# Reading an antibody interface on the BRCT domain of DNA ligase 4

The target is a BRCT domain of DNA ligase 4 from the yeast Yarrowia lipolytica.

Target sequence: RPTSVFKATSFAVLSDMSSPRYMSKAAVENLIKKHGGTVFQTVEGPHTIPVADTRTIKVQALTKRVHGVDVIRPNWLLDCINEEKLVALEPRNL

The binder is an antibody Fv with a heavy chain (HC) and a light chain (LC), each numbered sequentially.

Starting design: VH: QVQLQQSGSEMARPGASVKLPCKASGDTSFKKWFHWVKQRHGHGPEWIGNILPLVEEINYAEKFKNKVTLTVDRSSRTVYMHLSRLTSEDSAVYYCTRLNSNGAMGYWGQGTSLTVSS VL: DILMTQTPLSLPVSLGDQASISCRSSQNLVGGDGTILLEWYLQRPGQSPKLLIYKASNRASGVPDRFSGSGSGTDFTLKISRVEAEDLGIYYCFQSFQYPATFGGGTKLEIK

Backbone model:
Amino acid sequence: RPTSVFKATSFAVLSDMSSPRYMSKAAVENLIKKHGGTVFQTVEGPHTIPVADTRTIKVQALTKRVHGVDVIRPNWLLDCINEEKLVALEPRNL
Amino acid sequence: QVQLQQSGSEMARPGASVKLPCKASGDTSFKKWFHWVKQRHGHGPEWIGNILPLVEEINYAEKFKNKVTLTVDRSSRTVYMHLSRLTSEDSAVYYCTRLNSNGAMGYWGQGTSLTVSS
Amino acid sequence: DILMTQTPLSLPVSLGDQASISCRSSQNLVGGDGTILLEWYLQRPGQSPKLLIYKASNRASGVPDRFSGSGSGTDFTLKISRVEAEDLGIYYCFQSFQYPATFGGGTKLEIK
């Protein structure tokens, strides 16, 4: 049941989990695209939302380079899809 | 509180298929992974696979890929496990379980006892 | 697949004894963020498994403090400081570090 909830929204997925507890990088990217979003492999600027489930080397490098950047968990994507709109970030999403 | 309601017993003949329900009630969230676990009498549990119902992301253990299909009916808040081409090796108790807020299998159904015999 | 090896297979005790159950994984279960994806479950006769310990050492809600988990890497231990009748059953360790998730073979805690 695709929506357009991520229309005009860009993401970079910075973690890749192969575990029964998480979605893989490919699964998260496909979910973003299915719901109208754009996927980049790196954070291209202030408009690219970084997504990760764990504090990977890429996440660490990004947070050193960009002061105050929020890296969001894929659970926020699920919240938005469930509500069919972009929802406010909450602490459990970071 | 989350409750997972499974059927108590199911009977089937070899070669048939069966569809085992797991109905979620209470403070449910289809944003959490549901897992299925097989346990033959006198044996330890085996992980079968999981489903994230909101987005229908599904994974199977390799052993079960050609035996099991997981589906969801969100309107009835029910996750299903389909078993095909049944043999006596499929006779077992099948548990449905859901991850809690700590990411562990904190909520368990009571299990469905499947008996496959001629 | 990650093999989970439990010892002993059977652990006879008297009520009030301390019990110690070992679980060894064939691979390191510590993730990149330091999270240890090792859990312990108790299955009493005729019942569904019940979560006791998550992340190797954290007690699940409602689990008495006589249960403790420890270990990291590949070697993990569950201890029961004073065994009570309700603790009898089969204990399983479980990893969700990678697909497929796997259980240990079980340790039966039973009366001498």
């Amino acid at each position: 049941r695709p929506t357009s909830v991520f229309k005009a929204t860009s993401f970079a997925v910075l973690s890749d989990m192969s575990s029964p507890r998480y979605m893989s990088k490919a699964a998260v990217e496909n979910l973003i695209k299915k719901h109208g979003g754009t996927v980049f492999q790196t954070v291209e600027g202030p408009h690219t939302i970084p997504v990760a489930d764990t504090r990977t080397i890429k996440v660490q490098a990004l947070t050193k380079r960009v002061h105050g950047v929020d890296v969001i968990r894929p659970n926020w994507l699920l919240d938005c899809i469930n509500e069919e709109k972009l929802v406010a970030l909450e602490p459990r999403n970071l | 509180q989350v409750q997972l309601q499974q059927s108590g017993s199911e009977m089937a003949r070899p070669g048939a298929s069966v569809k085992l329900p797991c109905k979620a009630s209470g403070d449910t969230s289809f944003k959490k992974w549901f897992h299925w676990v097989k346990q033959r009498h006198g044996h330890g549990p085996e992980w079968i696979g999981n489903i994230l119902p909101l987005v229908e992301e599904i994974n199977y253990a390799e052993k079960f890929k050609n035996k099991v299909t997981l589906t969801v009916d969100r309107s009835s808040r029910t996750v299903y496990m389909h078993l095909s081409r049944l043999t006596s090796e499929d006779s077992a108790v099948y548990y449905c379980t859901r991850l809690n807020s700590n990411g562990a299998m904190g909520y368990w159904g009571q299990g469905t006892s499947l008996t496959v015999s001629s | 697949d990650i093999l989970m090896t439990q010892t002993p297979l059977s652990l006879p005790v008297s009520l009030g004894d301390q019990a110690s159950i070992s679980c060894r994984s064939s691979q390191n279960l510590v993730g990149g963020d330091g999270t240890i994806l090792l859990e312990w479950y108790l299955q009493r006769p005729g019942q569904s498994p019940k979560l006791l310990i998550y992340k190797a050492s954290n007690r699940a809600s409602g689990v008495p403090d006589r249960f403790s988990g420890s270990g990291s890497g590949t070697d993990f231990t569950l201890k029961i400081s004073r065994v009570e009748a309700e603790d009898l059953g089969i204990y399983y360790c479980f990893q969700s570090f990678q697909y497929p998730a796997t259980f240990g073979g079980g340790t039966k805690l039973e009366i001498k």

The site includes a target loop from Met17 to Met23, a helical surface bearing Ala27, Leu31, Leu78, Asp79, Ile81 and Asn82, and a second loop carrying Thr54 and Arg55. Below, residues marked HC or LC are the antibody's, as are all substitutions; contact partners without a chain label are the target's.

All structures and binding changes here are computed, with none measured. Each design is compared with its parent, the best design up to that point.

## 1. HC Leu54Thr + HC Gly103Met + LC Ser96Gly

HC Leu54 rests against Leu78 and Asn82, and the HC Gly103 backbone hydrogen-bonds to Arg21. LC Ser96 touches Arg21 and makes a backbone hydrogen bond to Ser19. Is this combination better, worse or equivalent?

Prediction: A much worse binder.

HC Met103 adds contact with Arg21 and Tyr22, but HC Thr54 loses Asn82 and LC Gly96 only grazes the loop. Shrinking those two side chains may cost more than methionine adds. The starting design remains the parent.

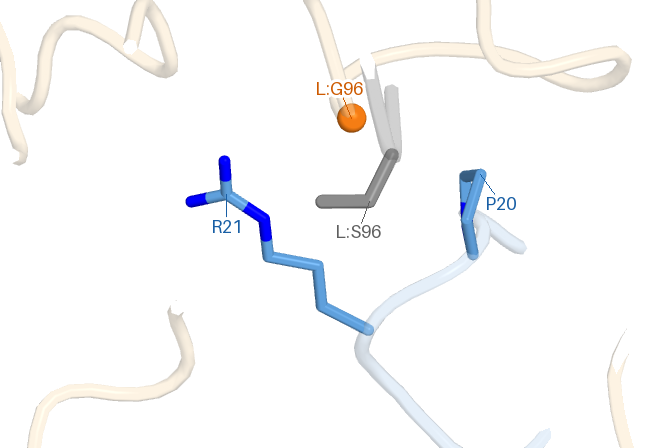
LC Ser96Gly beside target Pro20 and Arg21, with the old side chain gray, the new one orange and target residues blue. Each close-up shows one of several predicted models, with close polar atoms joined by dashes; only those that persist from model to model count as bonds in the text.

## 2. HC Gly103Lys + LC Tyr99Leu

HC Gly103 bonds to Arg21, while LC Tyr99 lies along Ser18, Ser19 and Pro20, hydrogen-bonding to the Ser19 backbone. How is binding affected?

Prediction: It isn't, really.

HC Lys103 trades the hydrogen bond for contact with Arg21 and Tyr22. LC Leu99 covers the same stretch as tyrosine and forms a backbone hydrogen bond with Ser18, so the aromatic ring seems dispensable here. The parent stays.

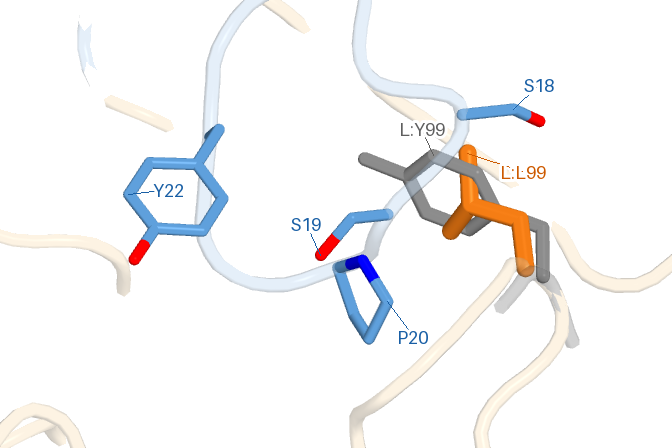
LC Tyr99Leu with target Ser18, Ser19, Pro20 and Tyr22.

## 3. LC Ser96Phe

LC Ser96 sits against Arg21, its backbone bonded to Ser19. Is the phenylalanine variant a stronger binder?

Prediction: No, it is far weaker.

LC Phe96 keeps both interactions and reaches Pro20, but nearby LC Tyr99 loses its Ser18 contact and Ser19 hydrogen bond. The bulky ring probably disturbs how the target loop sits against the light chain.

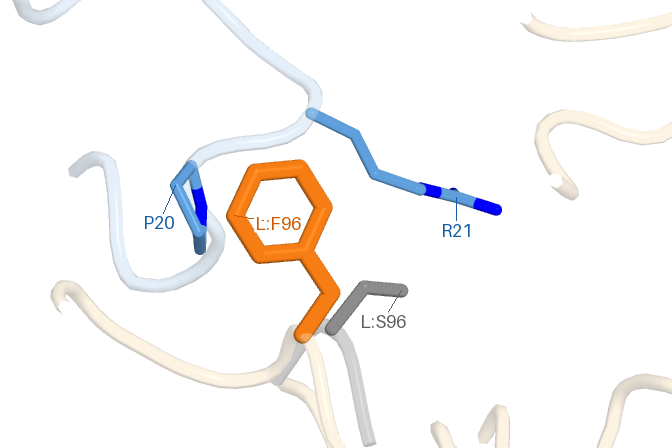
LC Ser96Phe with target Pro20 and Arg21.

## 4. HC Asn50Gln + HC Leu54Tyr + LC Tyr99Val

HC Asn50 hydrogen-bonds to the Pro20 backbone, HC Leu54 meets Leu78 and Asn82, and LC Tyr99 lines Ser18 through Pro20. Better, worse or equivalent?

Prediction: Binding is much worse.

The complex is too uncertain to read contacts from. Lengthening the amide at HC 50 could misplace its hydrogen bond, but any of the three substitutions might be responsible.

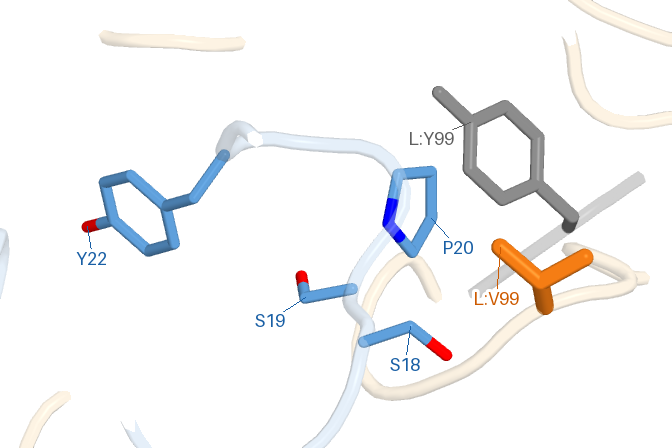
LC Tyr99Val with target Ser18, Ser19, Pro20 and Tyr22.

## 5. HC Trp33Glu + HC Leu52Met + LC Phe97Ser

HC Trp33 touches Arg21 and Met23 and hydrogen-bonds to the Arg21 backbone. HC Leu52 contacts Met23 and Leu78, while LC Phe97 skims Ser18 through Pro20. What happens to binding?

Prediction: It drops sharply.

No reliable binding arrangement emerges. Removing two aromatic rings and putting a charge near hydrophobic Met23 are plausible costs, though they cannot be separated.

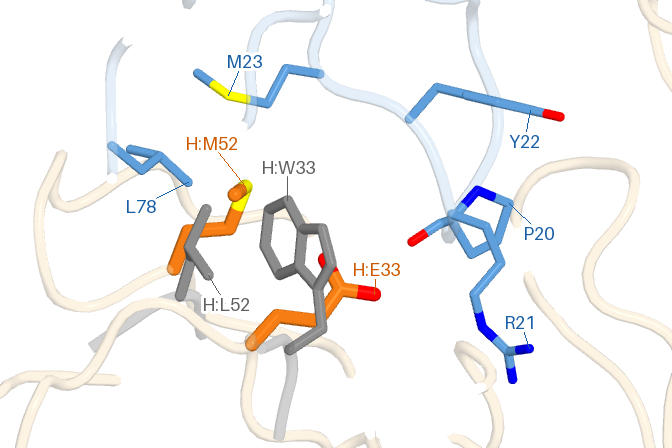
HC Trp33Glu + HC Leu52Met with target Pro20, Arg21, Tyr22, Met23 and Leu78.

## 6. HC Leu54Met + LC Asp33Leu + LC Tyr99Trp

HC Leu54 leans on Leu78 and Asn82, LC Asp33 brushes Thr54, and LC Tyr99 follows Ser18 through Pro20. Does this variant bind more strongly?

Prediction: No, much more weakly.

The antibody's placement is uncertain, so contacts offer no explanation. Methionine and tryptophan preserve the general chemistry of their positions, but may have unsuitable shapes.

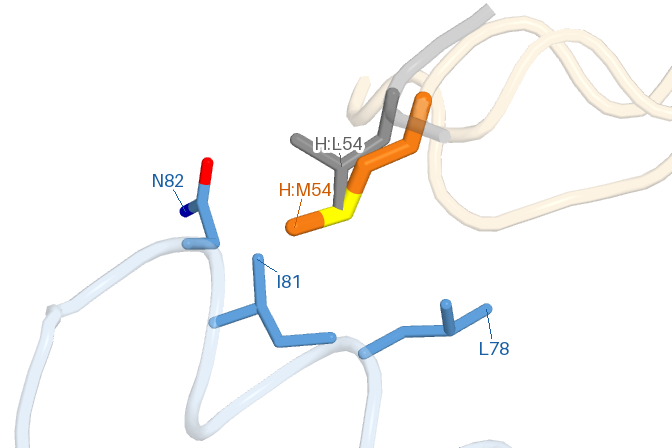
HC Leu54Met with target Leu78, Ile81 and Asn82.

## 7. LC Asp33Asn

LC Asp33 makes only glancing contact with Thr54. Is its neutral counterpart better, worse or equivalent?

Prediction: An equivalent binder.

LC Asn33 settles against Thr54, while LC Tyr99 loses its hydrogen bond to Ser19. The negative charge appears unnecessary in this parent, which is retained.

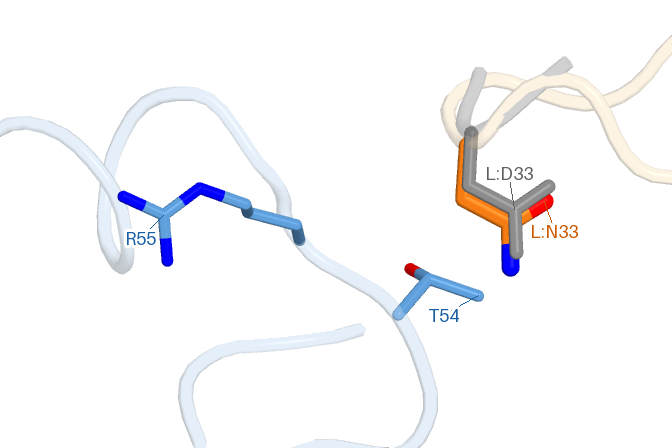
LC Asp33Asn with target Thr54 and Arg55.

## 8. HC Leu54Tyr + LC Tyr99Ser

HC Leu54 contacts the helix at Leu78 and Asn82, and LC Tyr99 contacts the loop at Ser18 through Pro20. How does binding respond?

Prediction: Very negatively.

The model cannot place the antibody with confidence. Tyrosine may crowd the helix, and serine may leave the loop uncovered. Every design replacing HC Leu54 has fared badly, but always with other substitutions present.

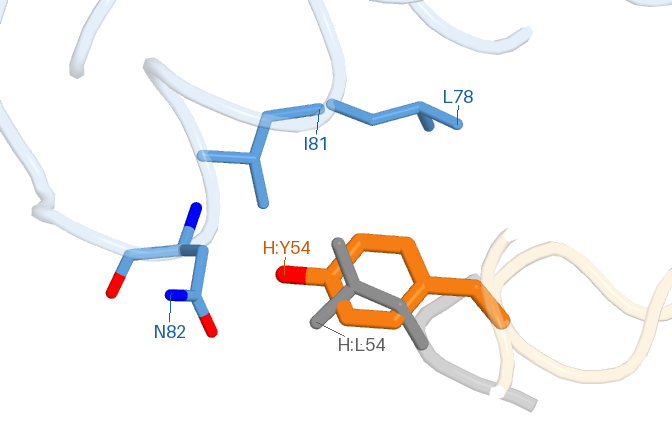
HC Leu54Tyr with target Leu78, Ile81 and Asn82.

## 9. HC Val55Ile

HC Val55 nestles against Leu31 and Leu78. Does isoleucine make a stronger binder?

Prediction: No, a far weaker one.

Just one added carbon leaves the complex without a dependable structure. Both residues are hydrophobic and beta-branched, so a tight limit on space is the likeliest reading.

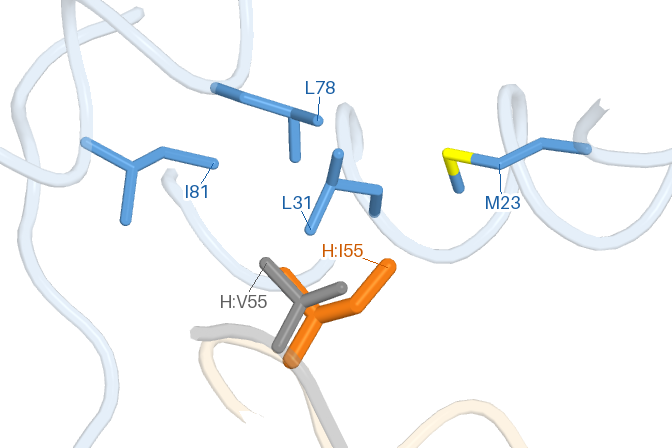
HC Val55Ile with target Met23, Leu31, Leu78 and Ile81.

## 10. HC Lys31Thr

HC Lys31 forms a salt bridge with Asp79 and touches Asn82, while lying near the similarly charged Arg92. Is threonine better, worse or equivalent?

Prediction: A worse binder.

HC Thr31 contacts Leu78 and Asn82 but cannot form the salt bridge. The attraction to Asp79 apparently outweighs any repulsion from Arg92.

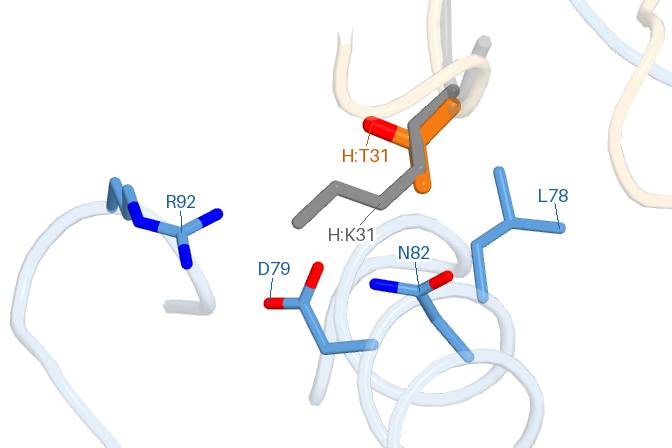
HC Lys31Thr with target Leu78, Asp79, Asn82 and Arg92.

## 11. HC Trp33Tyr

HC Trp33 lies against Arg21 and Met23, with a hydrogen bond to the Arg21 backbone. How does tyrosine affect binding?

Prediction: Positively.

HC Tyr33 keeps only the Met23 contact, but HC Glu57 now reaches Ala27 and LC Asp33 reaches Arg55. The local contacts do not explain the gain; the smaller ring may let the wider interface settle. This design becomes the parent.

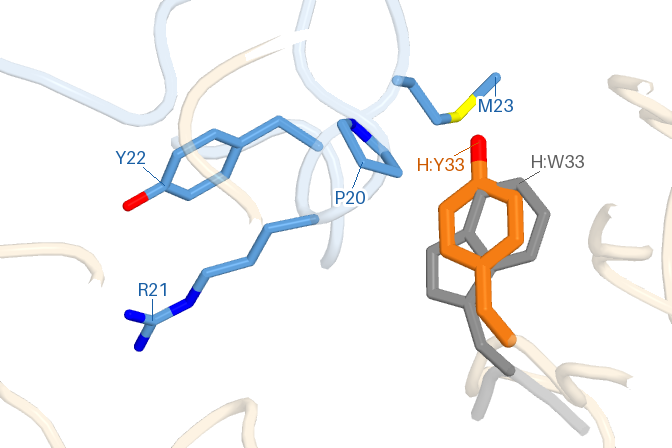
HC Trp33Tyr with target Pro20, Arg21, Tyr22 and Met23.

## 12. HC Glu57Ile

In this parent, HC Glu57 touches Ala27. Is the isoleucine variant a stronger binder?

Prediction: No, it is much weaker.

HC Ile57 contacts Met23 instead of Ala27. That swap hardly explains so large a loss, though glutamate's reach or charge may matter. Hydrophobic neighbors do not necessarily call for a hydrophobic side chain.

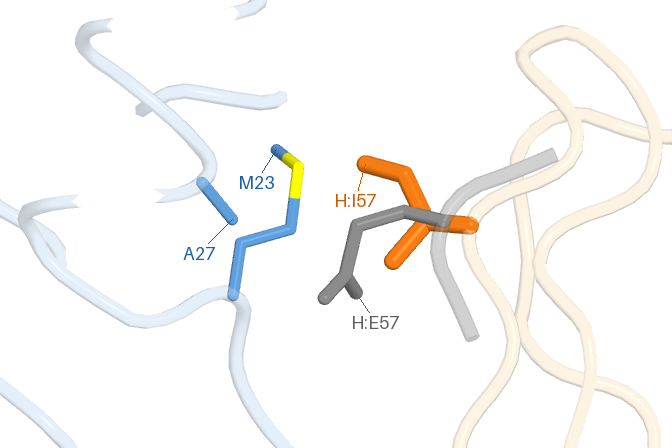
HC Glu57Ile with target Met23 and Ala27.

## 13. HC Val55Phe + LC Phe97Ile

HC Val55 now meets Leu31, Leu78 and Ile81, and LC Phe97 touches Met17. Is this pair better, worse or equivalent?

Prediction: Binding is far worse.

No trustworthy complex results. Since even isoleucine is disfavored at HC 55, crowding by phenylalanine is a reasonable suspect, though the LC substitution could contribute.

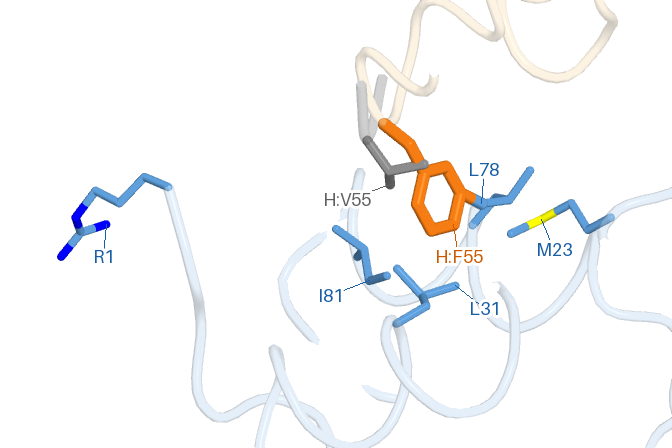
HC Val55Phe with target Arg1, Met23, Leu31, Leu78 and Ile81.

## 14. HC Leu52Ile + HC Ser101Glu + LC Thr35Ile

HC Leu52 spans Met23 and Leu78, HC Ser101 has no consistent target partner, and LC Thr35 grazes Arg21. What do these substitutions do to binding?

Prediction: They improve it.

HC Ile52 keeps the same partners, HC Glu101 still has none, LC Ile35 brushes Tyr22, and HC Tyr33 loses Met23. These contacts do not account for the gain or single out its source. All three substitutions join the parent.

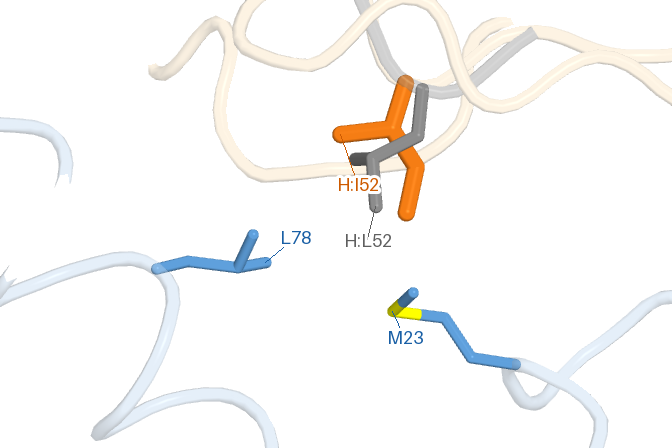
HC Leu52Ile with target Met23 and Leu78.

## 15. HC Glu57Ser + LC Asp33Thr

HC Glu57 now contacts Met23 and Ala27, while LC Asp33 contacts Thr54 and Arg55. Is this variant a stronger binder?

Prediction: No, it is weaker by a wide margin.

HC Ser57 scarcely reaches either partner and LC Thr33 loses Arg55, although LC Ser96 gains Pro20. Together with design 12, this suggests a preference for glutamate at HC 57, but both substitutions may share the cost.

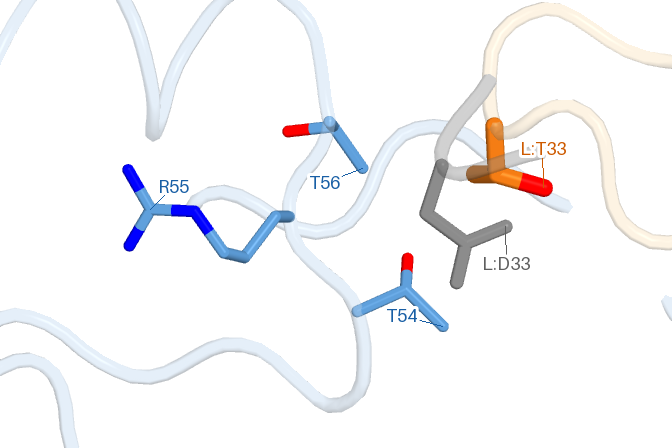
LC Asp33Thr with target Thr54, Arg55 and Thr56.

## 16. HC Leu99Glu + HC Gly103Pro

In this parent, HC Leu99 and HC Gly103 each make only faint contact with Arg21. Is the pair better, worse or equivalent?

Prediction: A better binder.

HC Glu99 forms a salt bridge with Arg21, and HC Pro103 presses against it. Arg21 gains a hydrogen bond from HC His35 and no longer lies near the positive LC Lys55, though it loses HC Asn102 and LC Leu37. Better charge matching probably helps, and proline may stiffen the antibody loop, but neither substitution is tested alone. Both are kept.

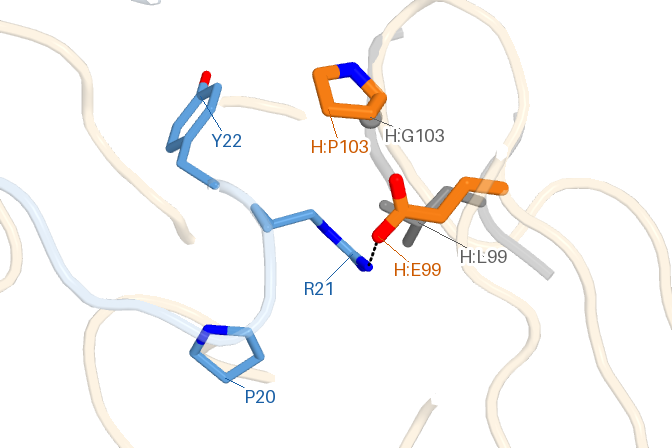
HC Leu99Glu + HC Gly103Pro with target Pro20, Arg21 and Tyr22.

## What this target wants

Design 16 is the best overall, with a confidently modelled interface and much better predicted binding than the start. It carries HC Trp33Tyr + HC Leu52Ile + HC Leu99Glu + HC Ser101Glu + HC Gly103Pro + LC Thr35Ile.

Final design: VH: QVQLQQSGSEMARPGASVKLPCKASGDTSFKKYFHWVKQRHGHGPEWIGNIIPLVEEINYAEKFKNKVTLTVDRSSRTVYMHLSRLTSEDSAVYYCTRENENPAMGYWGQGTSLTVSS VL: DILMTQTPLSLPVSLGDQASISCRSSQNLVGGDGIILLEWYLQRPGQSPKLLIYKASNRASGVPDRFSGSGSGTDFTLKISRVEAEDLGIYYCFQSFQYPATFGGGTKLEIK

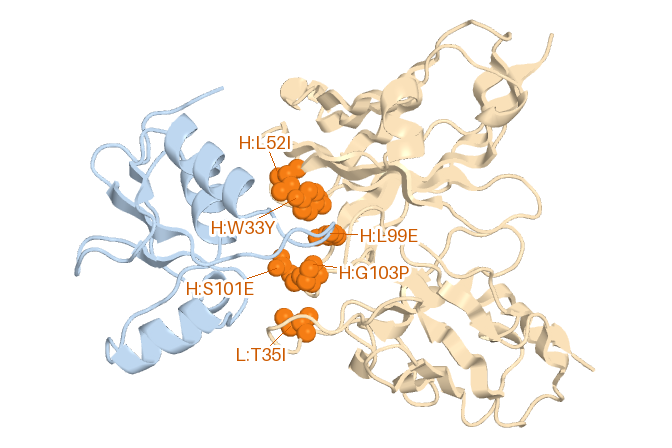
The final complex, with the target pale blue, the binder pale orange and side chains that differ from the start as orange spheres.

The predictions favor an acidic, polar pocket for Arg21. In the final model, HC Glu99 and LC Glu39 supply salt bridges, HC His35 and LC Ser96 supply hydrogen bonds, and HC Pro103 lies alongside. Neighboring Pro20 is held by HC Trp47, HC Asn50, LC Tyr99 and LC Ala101.

On the patch formed by Met23, Leu31, Leu78 and Ile81, they favor compact, branched hydrophobic side chains: HC Ile52, HC Leu54 and especially HC Val55. They also favor lysine at HC 31 to pair with Asp79, glutamate at HC 57, and tyrosine over tryptophan at HC 33.

The clearest predicted penalties to avoid come from adding bulk at HC 55 or LC 96, replacing HC Glu57, and removing the Asp79 salt bridge.